Client: This site, on a DUF7281 domain-containing protein from Marinobacter, poses a mixed chemical problem. An exposed strand edge offers backbone hydrogen bonds, greasy side chains lie close by, and lysines and arginines carry positive charge around them. One small protein has to satisfy all three. Here are the two chains, beginning with the target.
Target sequence: MKAEFKAIATLLQGGKREIARSSNVWKRIHEETGLGAVRGNKFLFSEDELDKLRQYGRSLTDGELDPQFYQPAGSRMDMAEIHNNEKFASQSVFGSLLLLATAGDASVSISGHPSATQLGSLLAVKPDAINREVLTQQNLIVIENGSLMPNWHRIVLPQAWQDAVLLYRGHGENARDVNKLAQAQPSGRLALYYDFDPAGMAMALNWGRGHILVPQDWQALDCSASGGLSQRGTYRQQHASLDMAQAVAWTDQQRGILAFMANQECAIMQEHITARALPLVAIAG
Starting binder, a minibinder of 63 residues: MIIYRIIFFPLSEKERFVKALWKAYKAYNNGNVLDVEYFRDDDSYILIIEFDVEEDELVKSIQ

Here is the predicted structure of the unmutated complex.
């Protein structure tokens, strides 16, 4: 991105008509275009000159970008902000949309149309629009962390789960709709993908059905603070979640994972597992 | 049925995002989609397309 294009975009979108003459970028723009009246320590732009700046900015990208519409970097947008964008949500109904992706050969049926996501894309749909009978015949993976959803395609799924509908768990009203869909899913076709920590295990085991996705080689994970993947919290709630999960664990594998977490003080976020491309395995939930 | 596709482009793939945005604007101008919006965050360019599901194959081709 040329500095001149970015400077013009900022000016046009900010509604400013003046810029300090000390700016080297604006000195170059003024030298190249002649635009901007020199008044003291400033360049001043008429409405006509703003239109000409827009056209000059377009020319810097061979017409591929328009500085009037370019959105420069801002604060991180999370999935809740996307759901609540006023242009998409003129009513409260937009905030109740499901957010999903389709891995492998999976698809969702919407009004009789099979829909699938390409890499790096998501679908947002009303819960009632999804054909539930078709969905129950497919693998369904519920994903706890919405920040993982833009990178769903980087999740290294187990072989038996390569074709799956990936559904963001949501919060508030959305979580109730997700819960209804997951409760209707056959246990053999449901998996829960939560953080690899005591709280994630406790929440997943609370379902009492389905599968839990965990790192395949969890015994070899480096949970050390100095070079490991673990974001060790010293928070008391990890101990309470560990106690709860240990109390309800019903398989030796689940107990082994929980003992590992306790011994290593392990708390690894889904995003870190995915960023390292750690393969997952499905265990009893 | 009206649905949304949300497409994330890594910041390193700006040329791909620009091409997709122009295709989306063309589809909007032709009446094939109902709305097009984009944002940028610290990690991605984000393209959001609102459309009737009957146009899904067209919208998939934008990406």
């Amino acid at each position: 991105m040329k500095a001149e294009f970015k400077a013009i975009a900022t000016l046009l979108q900010g509604g400013k008509r003046e810029i300090a003459r000390s700016s080297n970028v604006w000195k170059r723009i003024h030298e190249e275009t002649g635009l901007g009246a020199v008044r003291g320590n400033k360049f001043l732009f008429s409405e006509d000159e703003l239109d000409k700046l827009r056209q000059y900015g377009r020319s810097l990208t061979d017409g591929e970008l328009d500085p009037q519409f370019y959105q420069p970097a801002g604060s991180r947008m999370d999935m809740a902000e996307i759901h609540n964008n006023e242009k998409f949500a003129s009513q409260s109904v937009f905030g109740s949309l499901l957010l999903l992706a389709t891995a492998g050969d999976a698809s969702v049926s919407i009004s009789g149309h099979p829909s699938a996501t390409q890499l790096g894309s998501l679908l947002a749909v009303k819960p009632d629009a999804i054909n539930r009978e078709v969905l129950t015949q497919q693998n369904l993976i519920v994903i706890e962390n919405g920040s993982l959803m833009p990178n769903w395609h980087r999740i290294v799924l187990p072989q038996a789960w390569q074709d799956a509908v990936l559904l963001y768990r949501g919060h508030g009203e959305n979580a109730r709709d997700v819960n209804k869909l997951a409760q209707a899913q056959p246990s053999g076709r449901l998996a829960l993908y939560y953080d690899f920590d005591p709280a994630g295990m406790a929440m997943a085991l609370n379902w009492g059905r389905g599968h839990i996705l965990v790192p395949q080689d969890w015994q070899a994970l480096d949970c050390s603070a100095s070079g490991g993947l673990s974001q060790r919290g010293t928070y008391r709630q990890q101990h309470a979640s560990l106690d709860m999960a240990q109390a309800v664990a019903w398989t030796d594998q689940q107990r082994g994972i929980l003992a590992f977490m306790a011994n290593q003080e392990c708390a690894i976020m889904q995003e870190h597992i995915t960023a390292r491309a750690l393969p997952l395995v499905a265990i009893a939930g | 049925m009206i649905i949304y596709r949300i497409i994330f482009f890594p910041l390193s793939e700006k040329e791909r995002f620009v091409k997709a945005l122009w295709k989306a604007y063309k589809a909007y101008n032709n009446g094939n989609v109902l709305d097009v919006e984009y944002f940028r965050d610290d990690d991605s360019y984000i393209l959001i397309i609102e459309f009737d599901v009957e146009e899904d194959e067209l919208v998939k081709s934008i990406q």

Consultant: The structures are computed, and every change in binding discussed here is a model's forecast, not an observation. In the starting model, the binder's first strand runs along the target's edge: Tyr4, Ile6 and Phe8 make backbone hydrogen bonds with the target's Ala124, Leu122 and Gly120. That design is the first baseline.

Client: Take the binder's second strand first. What does the mutant Tyr38His/Phe39Tyr/Asp41Asn do?

Consultant: Its predicted affinity rises, so all three changes enter the baseline. Tyr38 lay against the target's Tyr70 and Gln71, with a side-chain hydrogen bond to the Gln71 backbone; His38 has no lasting contact. Residue 39 moves from Met77 to Ile82. Asp41 only grazed the target, whereas Asn41 sits against His83 and Asn84 and hydrogen-bonds to Asn85. An amide probably suits these polar neighbours, but the binder also shifts as a whole, bringing Ile6 and Phe8 onto Phe88, so no single change earns the credit.

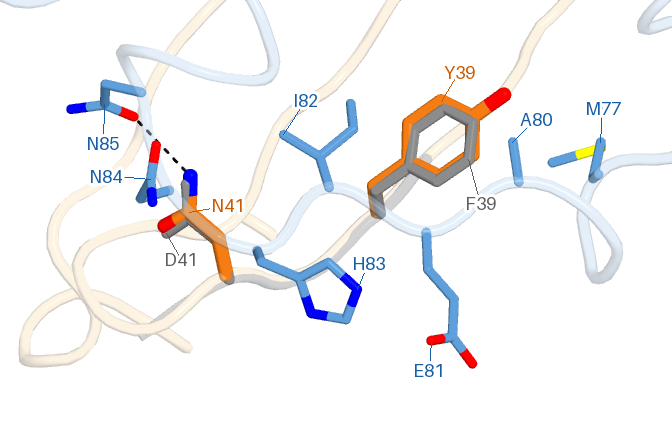
Asp41Asn and Phe39Tyr near the target's Met77, Ile82, His83, Asn84 and Asn85, with the old side chains gray, the new ones orange and the target's residues blue. Only one of the repeated predictions is pictured each time, with dashes for its possible hydrogen bonds; the description keeps to bonds found in a majority of the models.

Client: Next is Ile7Asn/Gly31Ala/Glu54Ala, touching the first strand and two loops. How does it compare?

Consultant: The modelled interaction gets much weaker, and the baseline stays. Glu54 had a salt bridge with the target's Arg28, a backbone hydrogen bond to Asn24 and contact with His113; Ala54 merely brushes His113. Residue 31 loses its backbone hydrogen bond to Ser23, while Asn7 gains one to Ser121. The likeliest cost is the missing negative charge opposite Arg28, though the binder also shifts and the three changes can't be separated.

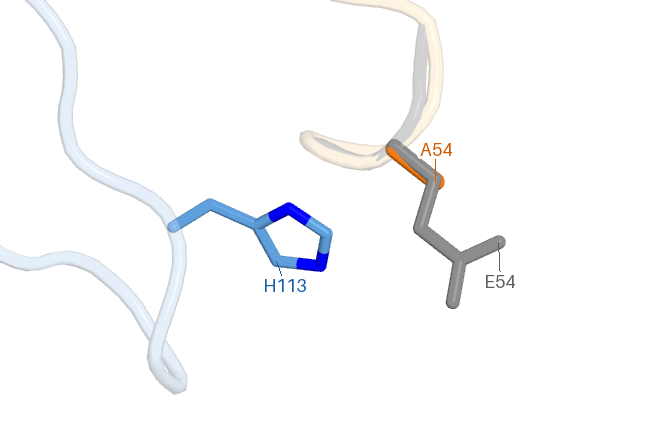
Glu54Ala in the binder's loop, with the target's His113.

Client: What about Val53Glu/Glu54Pro, two neighbours in that same loop?

Consultant: This mutant is predicted to bind far more weakly, so it is set aside. In the baseline, Val53 rests on the target's Ile110 and His113, beside the Glu54 salt bridge to Arg28. The model can't place the mutant reliably, so its new contacts can't be read. One plausible reason is that the pair puts a charge where a greasy side chain sat and removes the charge that faced Arg28.

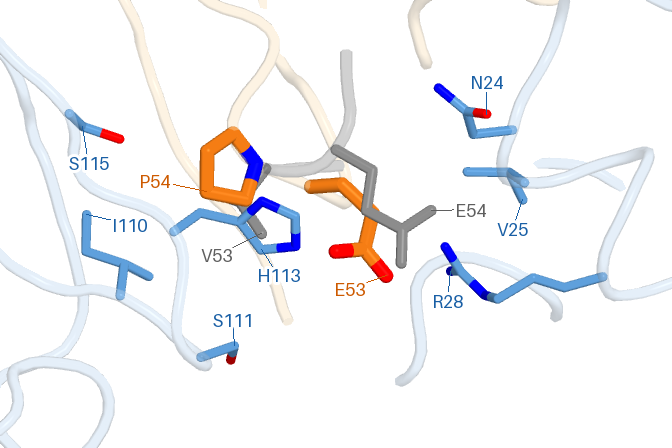
Val53Glu and Glu54Pro near the target's Asn24, Arg28, Ile110 and His113.

Client: Then Tyr25Leu/Glu54Trp/Gln63Phe, in the first helix, the loop and the tail?

Consultant: Predicted binding is much weaker, and the baseline is unchanged. Tyr25 had no lasting contact to lose. Gln63 did: it lies against the target's Gln118, and its side chain hydrogen-bonds to Ser121 and to the Leu119 backbone. Again the model gives no dependable placement. Tryptophan and phenylalanine can't replace the charge of Glu54 or the amide of Gln63, which may be the problem.

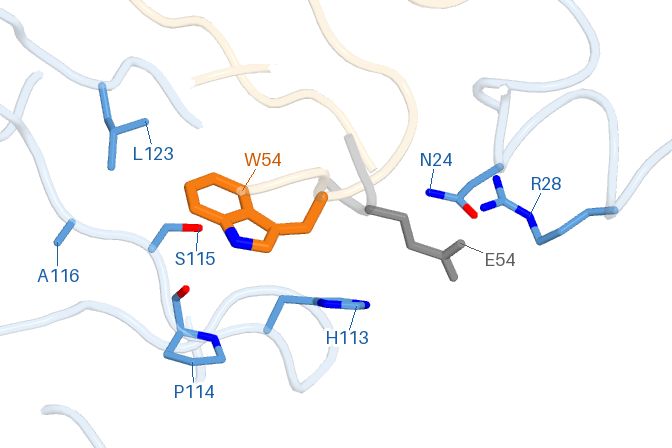
Glu54Trp near the target's Asn24, Arg28, His113 and Pro114.

Client: Tyr4Phe/Glu54Leu pairs a strand position with the loop again. Where does it land?

Consultant: Predicted affinity falls clearly, though less steeply than for the mutants just before it. Phe4 keeps the backbone pairing with the target's Ala124 and the contact with Leu97, but loses Phe94. Leu54 still touches Asn24 and Arg28 without the salt bridge. Ile6 and Phe8 also come away from Phe88. The lost charge pair may contribute, but its share is unknown. The baseline stands.

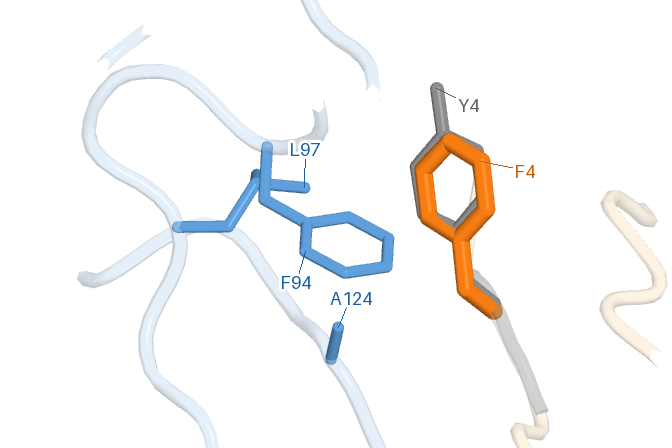
Tyr4Phe beside the target's Phe94, Leu97 and Ala124.

Client: Does Asn29Ser/Glu37Asp/Glu55Pro, spread over helix, second strand and loop, fare any differently from the baseline?

Consultant: It is predicted to destabilize the complex severely, so none of it is kept. Glu55 contributes most of the three in the baseline: its side chain hydrogen-bonds to the backbone of the target's Asn24. Glu37 rests on Met77, and Asn29 hardly meets Lys16. The mutant has no trustworthy placement. Proline lacks the polar side chain that Glu55 uses, a possible reason for the fall, but the other changes may matter too.

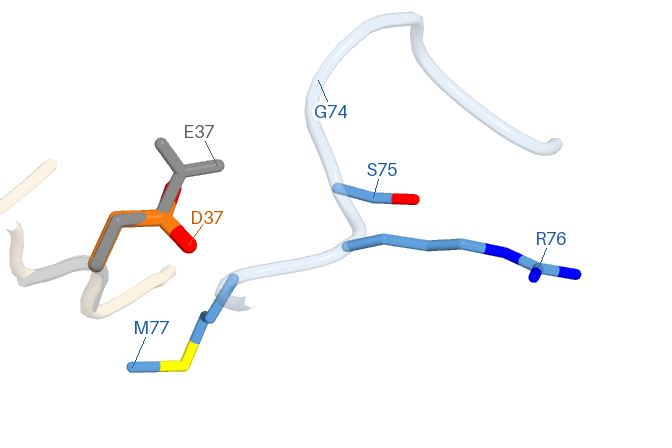
Glu37Asp near the target's Gly74, Ser75, Arg76 and Met77.

Client: Now Arg5Asn/Phe8Ile in the first strand, with Leu34Lys in the second. What is the forecast?

Consultant: The modelled interaction gets far weaker, and the baseline holds. Arg5 lies along the target's Leu123, and its side chain hydrogen-bonds to the Ala116 backbone. Phe8 fills a patch made by Asn85, Phe88, Leu122 and Pro150. Leu34 sits on Ala3, Lys6 and Ala7. The mutant can't be positioned with confidence. Lys34 would put a positive charge near the target's Lys6, a likely penalty, though the other two changes also disturb real contacts.

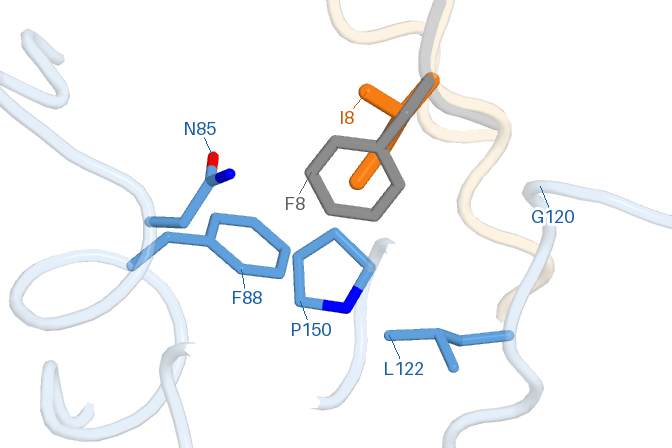
Phe8Ile near the target's Asn85, Phe88, Leu122 and Pro150.

Client: How about Asn30Gln/Glu37Gln/Phe51Tyr, in the first helix and the second and third strands?

Consultant: Predicted binding drops sharply, and the baseline remains. Asn30 touches the target's Ala20 and pairs with it backbone to backbone; Gln30 does neither. Gln37 loses Met77, and Tyr51 gains only a glancing contact with Leu123. Arg5 picks up a hydrogen bond to Ser115, but Phe8 leaves Phe88 for Ile82. Losing the Ala20 pairing may weigh most, although the changes are not tested singly.

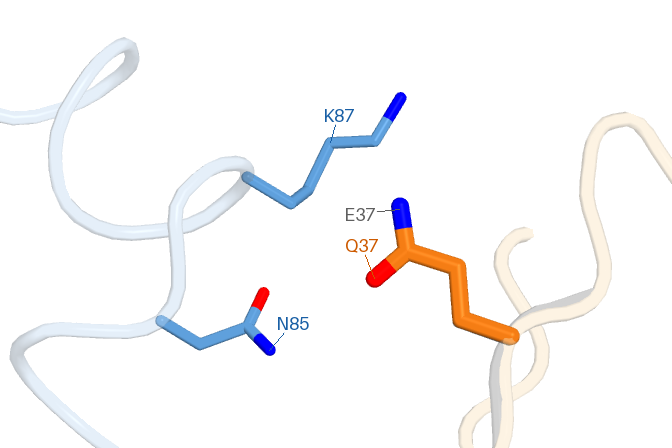
Glu37Gln, with the target's Asn85 and Lys87 nearby.

Client: Ile3Leu/His38Met/Ile46Phe swaps side chains in all three strands. Better or worse?

Consultant: Worse: the mutant is predicted to bind more weakly, by a clear but not extreme margin. Leu3 keeps the contacts Ile3 had with the target's Ile110 and Val125, Met38 touches nothing for long, and Phe46 gains Ile82. Asp35 even forms a salt bridge with Arg76. Against that, Asn41 loses Asn84 and Glu54 loses His113. These contacts don't fully explain the fall. The baseline is kept.

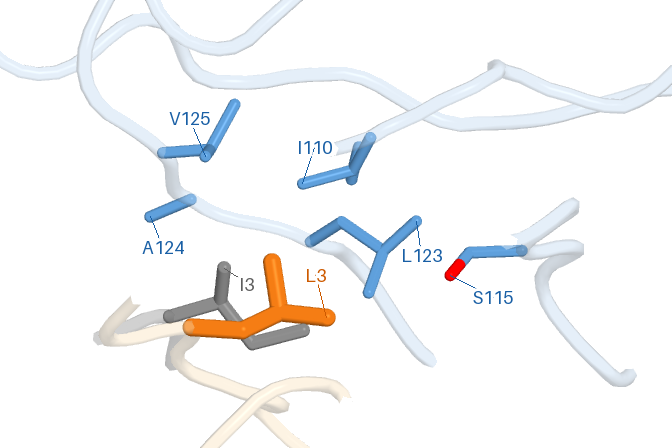
Ile3Leu near the target's Ile110, Leu123, Ala124 and Val125.

Client: And Tyr25Trp/Glu50Asp/Asp52Pro, with two acids of the third strand altered?

Consultant: This one is predicted to destabilize the complex strongly, and the baseline stays. Glu50 had a salt bridge with the target's Lys6, and Asp52 had one with Arg28 while lying against Ala3 and Val25. Both sets of contacts vanish. Trp25 reaches Phe69, but the binder shifts, and Met1, Ile2 and Tyr28 lose contacts. Two missing charge pairs are a reasonable explanation: Asp50 is shorter, and Pro52 has no charge.

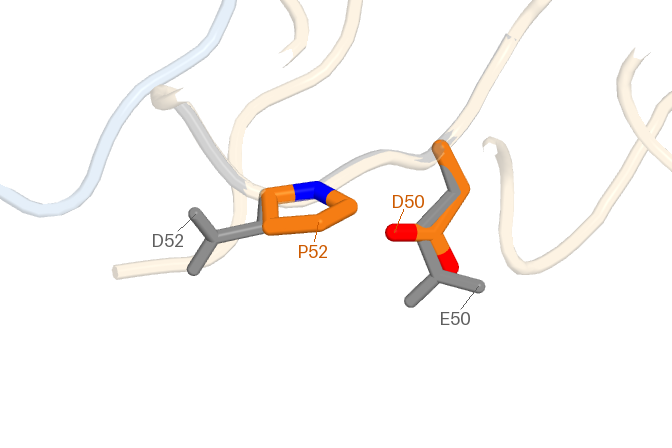
Asp52Pro and Glu50Asp in the third strand, with no target residue close enough to be drawn.

Client: What follows from Ile6Val/Asp43Phe/Ile46Val?

Consultant: A large fall in predicted affinity, with nothing carried forward. Ile6, in the middle of the first strand, touches the target's Phe88, Phe94 and Leu122. Val6 keeps the backbone pairing with Leu122 but sits against Met79 instead. Phe43 gains His83 and Val46 gains Ala80, while Asn41 loses His83 and Asn84. Valine's smaller greasy surface may serve the Phe88 and Phe94 patch less well, but Phe43 could equally be to blame.

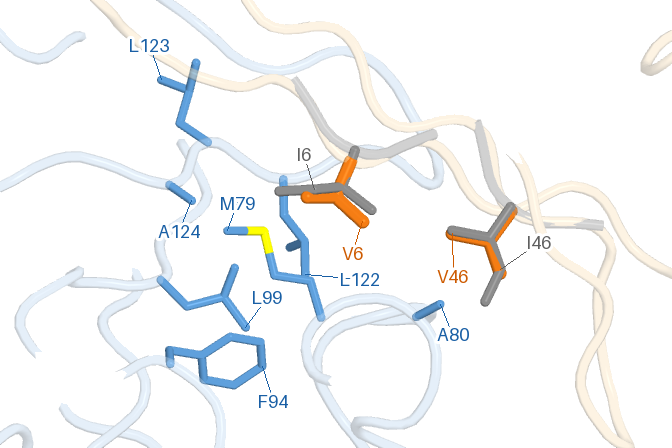
Ile6Val and Ile46Val near the target's Met79, Ala80, Phe94 and Leu122.

Client: Leu34Phe/Tyr39Gln changes two residues of the second strand. Does that help?

Consultant: No, predicted binding is far weaker, so the baseline is unchanged. Gln39 stays on the target's Ile82 and adds a side-chain hydrogen bond to its backbone. Phe34, however, loses Ala3, Lys6 and Ala7 altogether. Asn32 also loses its hydrogen bond to Ser22. Phenylalanine may be too bulky for the place leucine occupies, and the gain at 39 doesn't make up for it.

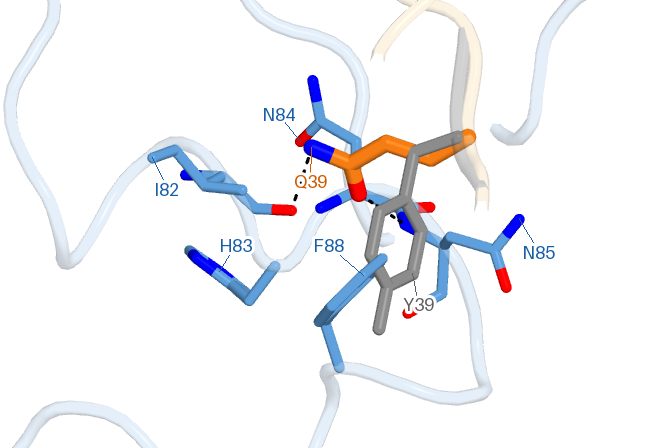
Tyr39Gln near the target's Ile82, His83, Asn84 and Asn85.

Client: Tyr25Glu/Val53Ile revisits the helix and the loop. What is its outcome?

Consultant: It is predicted to bind more tightly, and both changes join the baseline. Residue 25 has no lasting contact before or after. Ile53 keeps Val53's place on the target's Ile110 and His113, and its extra greasy surface may suit Ile110. Elsewhere the picture is mixed: Arg5 gains a hydrogen bond to Ser115, while Phe8 loses Phe88 and Glu54 loses His113. The contacts alone don't settle which change helps.

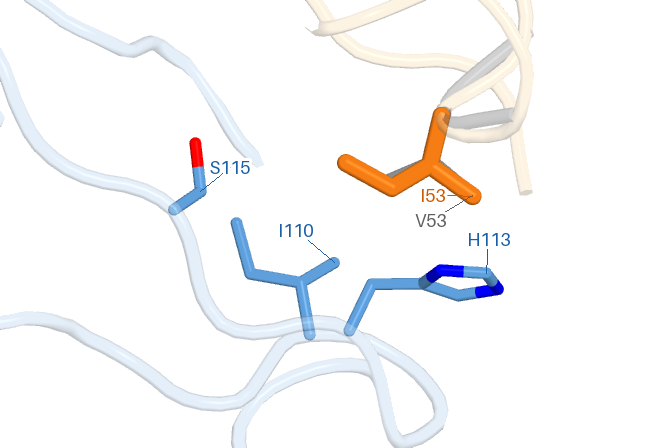
Val53Ile near the target's Ile110, His113 and Ser115.

Client: From that baseline, what of Met1Leu/Glu25Gln/Asp42Glu?

Consultant: The modelled interaction gets much weaker, and the mutant is dropped. Little in the contacts says why. Leu1 still meets the target's Ala129, Gln25 touches nothing, as before, and Glu42 gains contact and a hydrogen bond with His83. The one listed loss is Ile3 leaving Ile110, which seems small beside so large a fall.

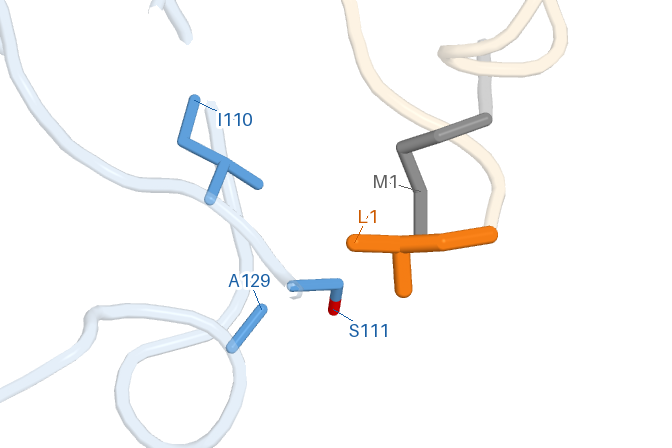
Met1Leu near the target's Ile110, Ser111 and Ala129.

Client: Trp22Tyr/Glu37Gln brings Gln37 back, this time with a helix change. How does it do?

Consultant: Predicted affinity rises, and the pair is carried forward. Trp22 gives up its contact with the target's Leu65, and Gln37 just grazes Met77, so neither new side chain explains the gain directly. The improvement shows up elsewhere: Phe8 regains Phe88, Asn32 reaches Ser23, and Leu34 gains Ala3. Gln37 also appeared in the much weaker Asn30Gln/Phe51Tyr combination, so its effect can't be judged apart from its partners.

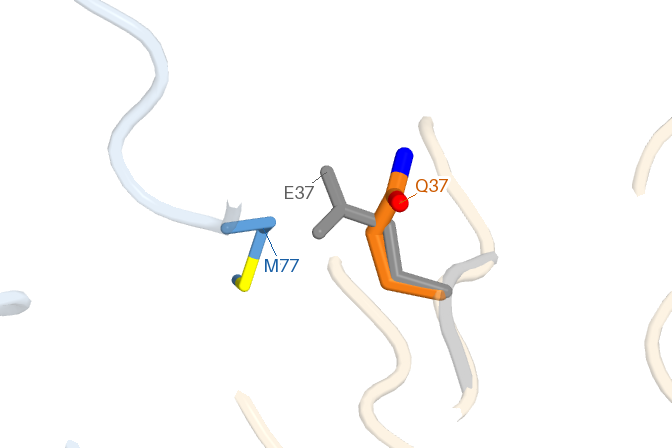
Glu37Gln beside the target's Met77.

Client: And Arg5His/Ile46Ala/Glu50Val, against this newest baseline?

Consultant: It is predicted to bind far more weakly, so the baseline stays. Arg5 had hydrogen bonds to the target's Ser115 and the Ala116 backbone; His5 has neither and only skims the strand. Val50 loses the salt bridge with Lys6. Ala46 is as marginal as Ile46 was. Lys60 takes up hydrogen bonds to Ser115 and Ala116, but the binder shifts and Asn30 loses its pairing with Ala20. An uncharged side chain facing Lys6 is one likely cost.

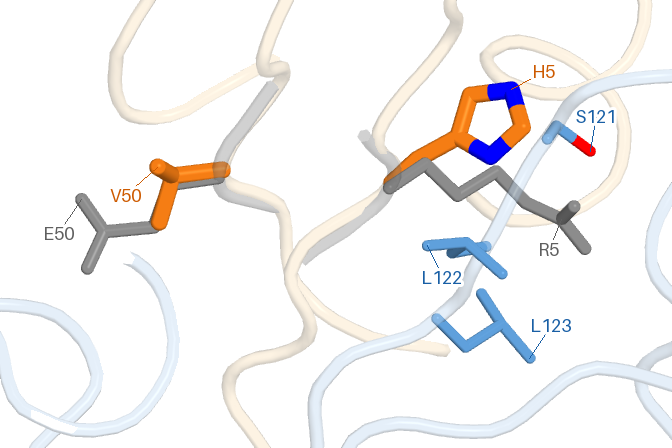
Arg5His and Glu50Val, with the target's Ser121, Leu122 and Leu123.

Client: Which design is the overall best, then?

Consultant: The baseline that includes Trp22Tyr/Glu37Gln. It also carries Tyr38His, Phe39Tyr, Asp41Asn, Tyr25Glu and Val53Ile, and its predicted affinity is far higher than the starting design's.
Best binder sequence: MIIYRIIFFPLSEKERFVKALYKAEKAYNNGNVLDVQHYRNDDSYILIIEFDIEEDELVKSIQ

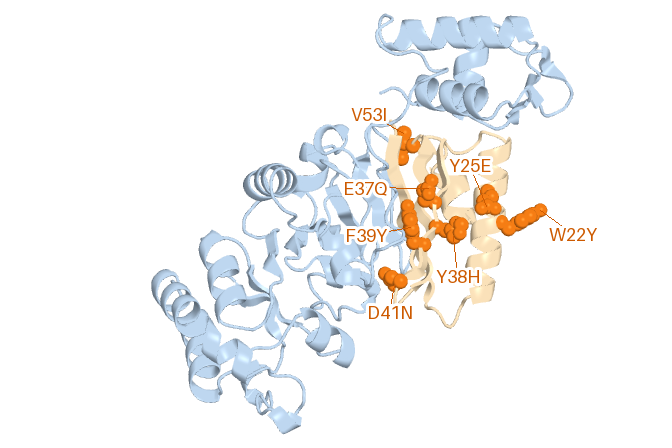
The whole final complex, with the target pale blue, the binder pale orange and the side chains that differ from the start shown as orange spheres.

Client: What does this target want from a binder?

Consultant: The predictions favor a first strand that pairs with the target's edge through residues 4, 6 and 8, with greasy side chains at 6 and 8 for Phe88 and Leu122. Arg5 is worth keeping for Ser115 and Ala116: the mutants with asparagine or histidine there both fall.

Opposite the target's positive charges, they favor acids: Glu50 for Lys6, and Asp52 and Glu54 for Arg28. Every replacement tried at 50, 52 or 54 comes with a predicted loss, though always alongside other changes. Glu55 and Asn30 look worth keeping for Asn24 and Ala20, on thinner evidence.

Position 34 favors leucine, since the mutants with lysine and phenylalanine both fall. Position 53 favors a branched greasy residue facing Ile110, and Asn41 suits the polar stretch from His83 to Asn85. Positions 25 and 37 touch little, and their effects remain unclear.

What to avoid, on these predictions, is proline or a greasy side chain in place of the loop's acids, a charge at 53 or 34, and trading an established contact for a new one at the rim. Because every mutant combines changes, these are leanings to test one at a time.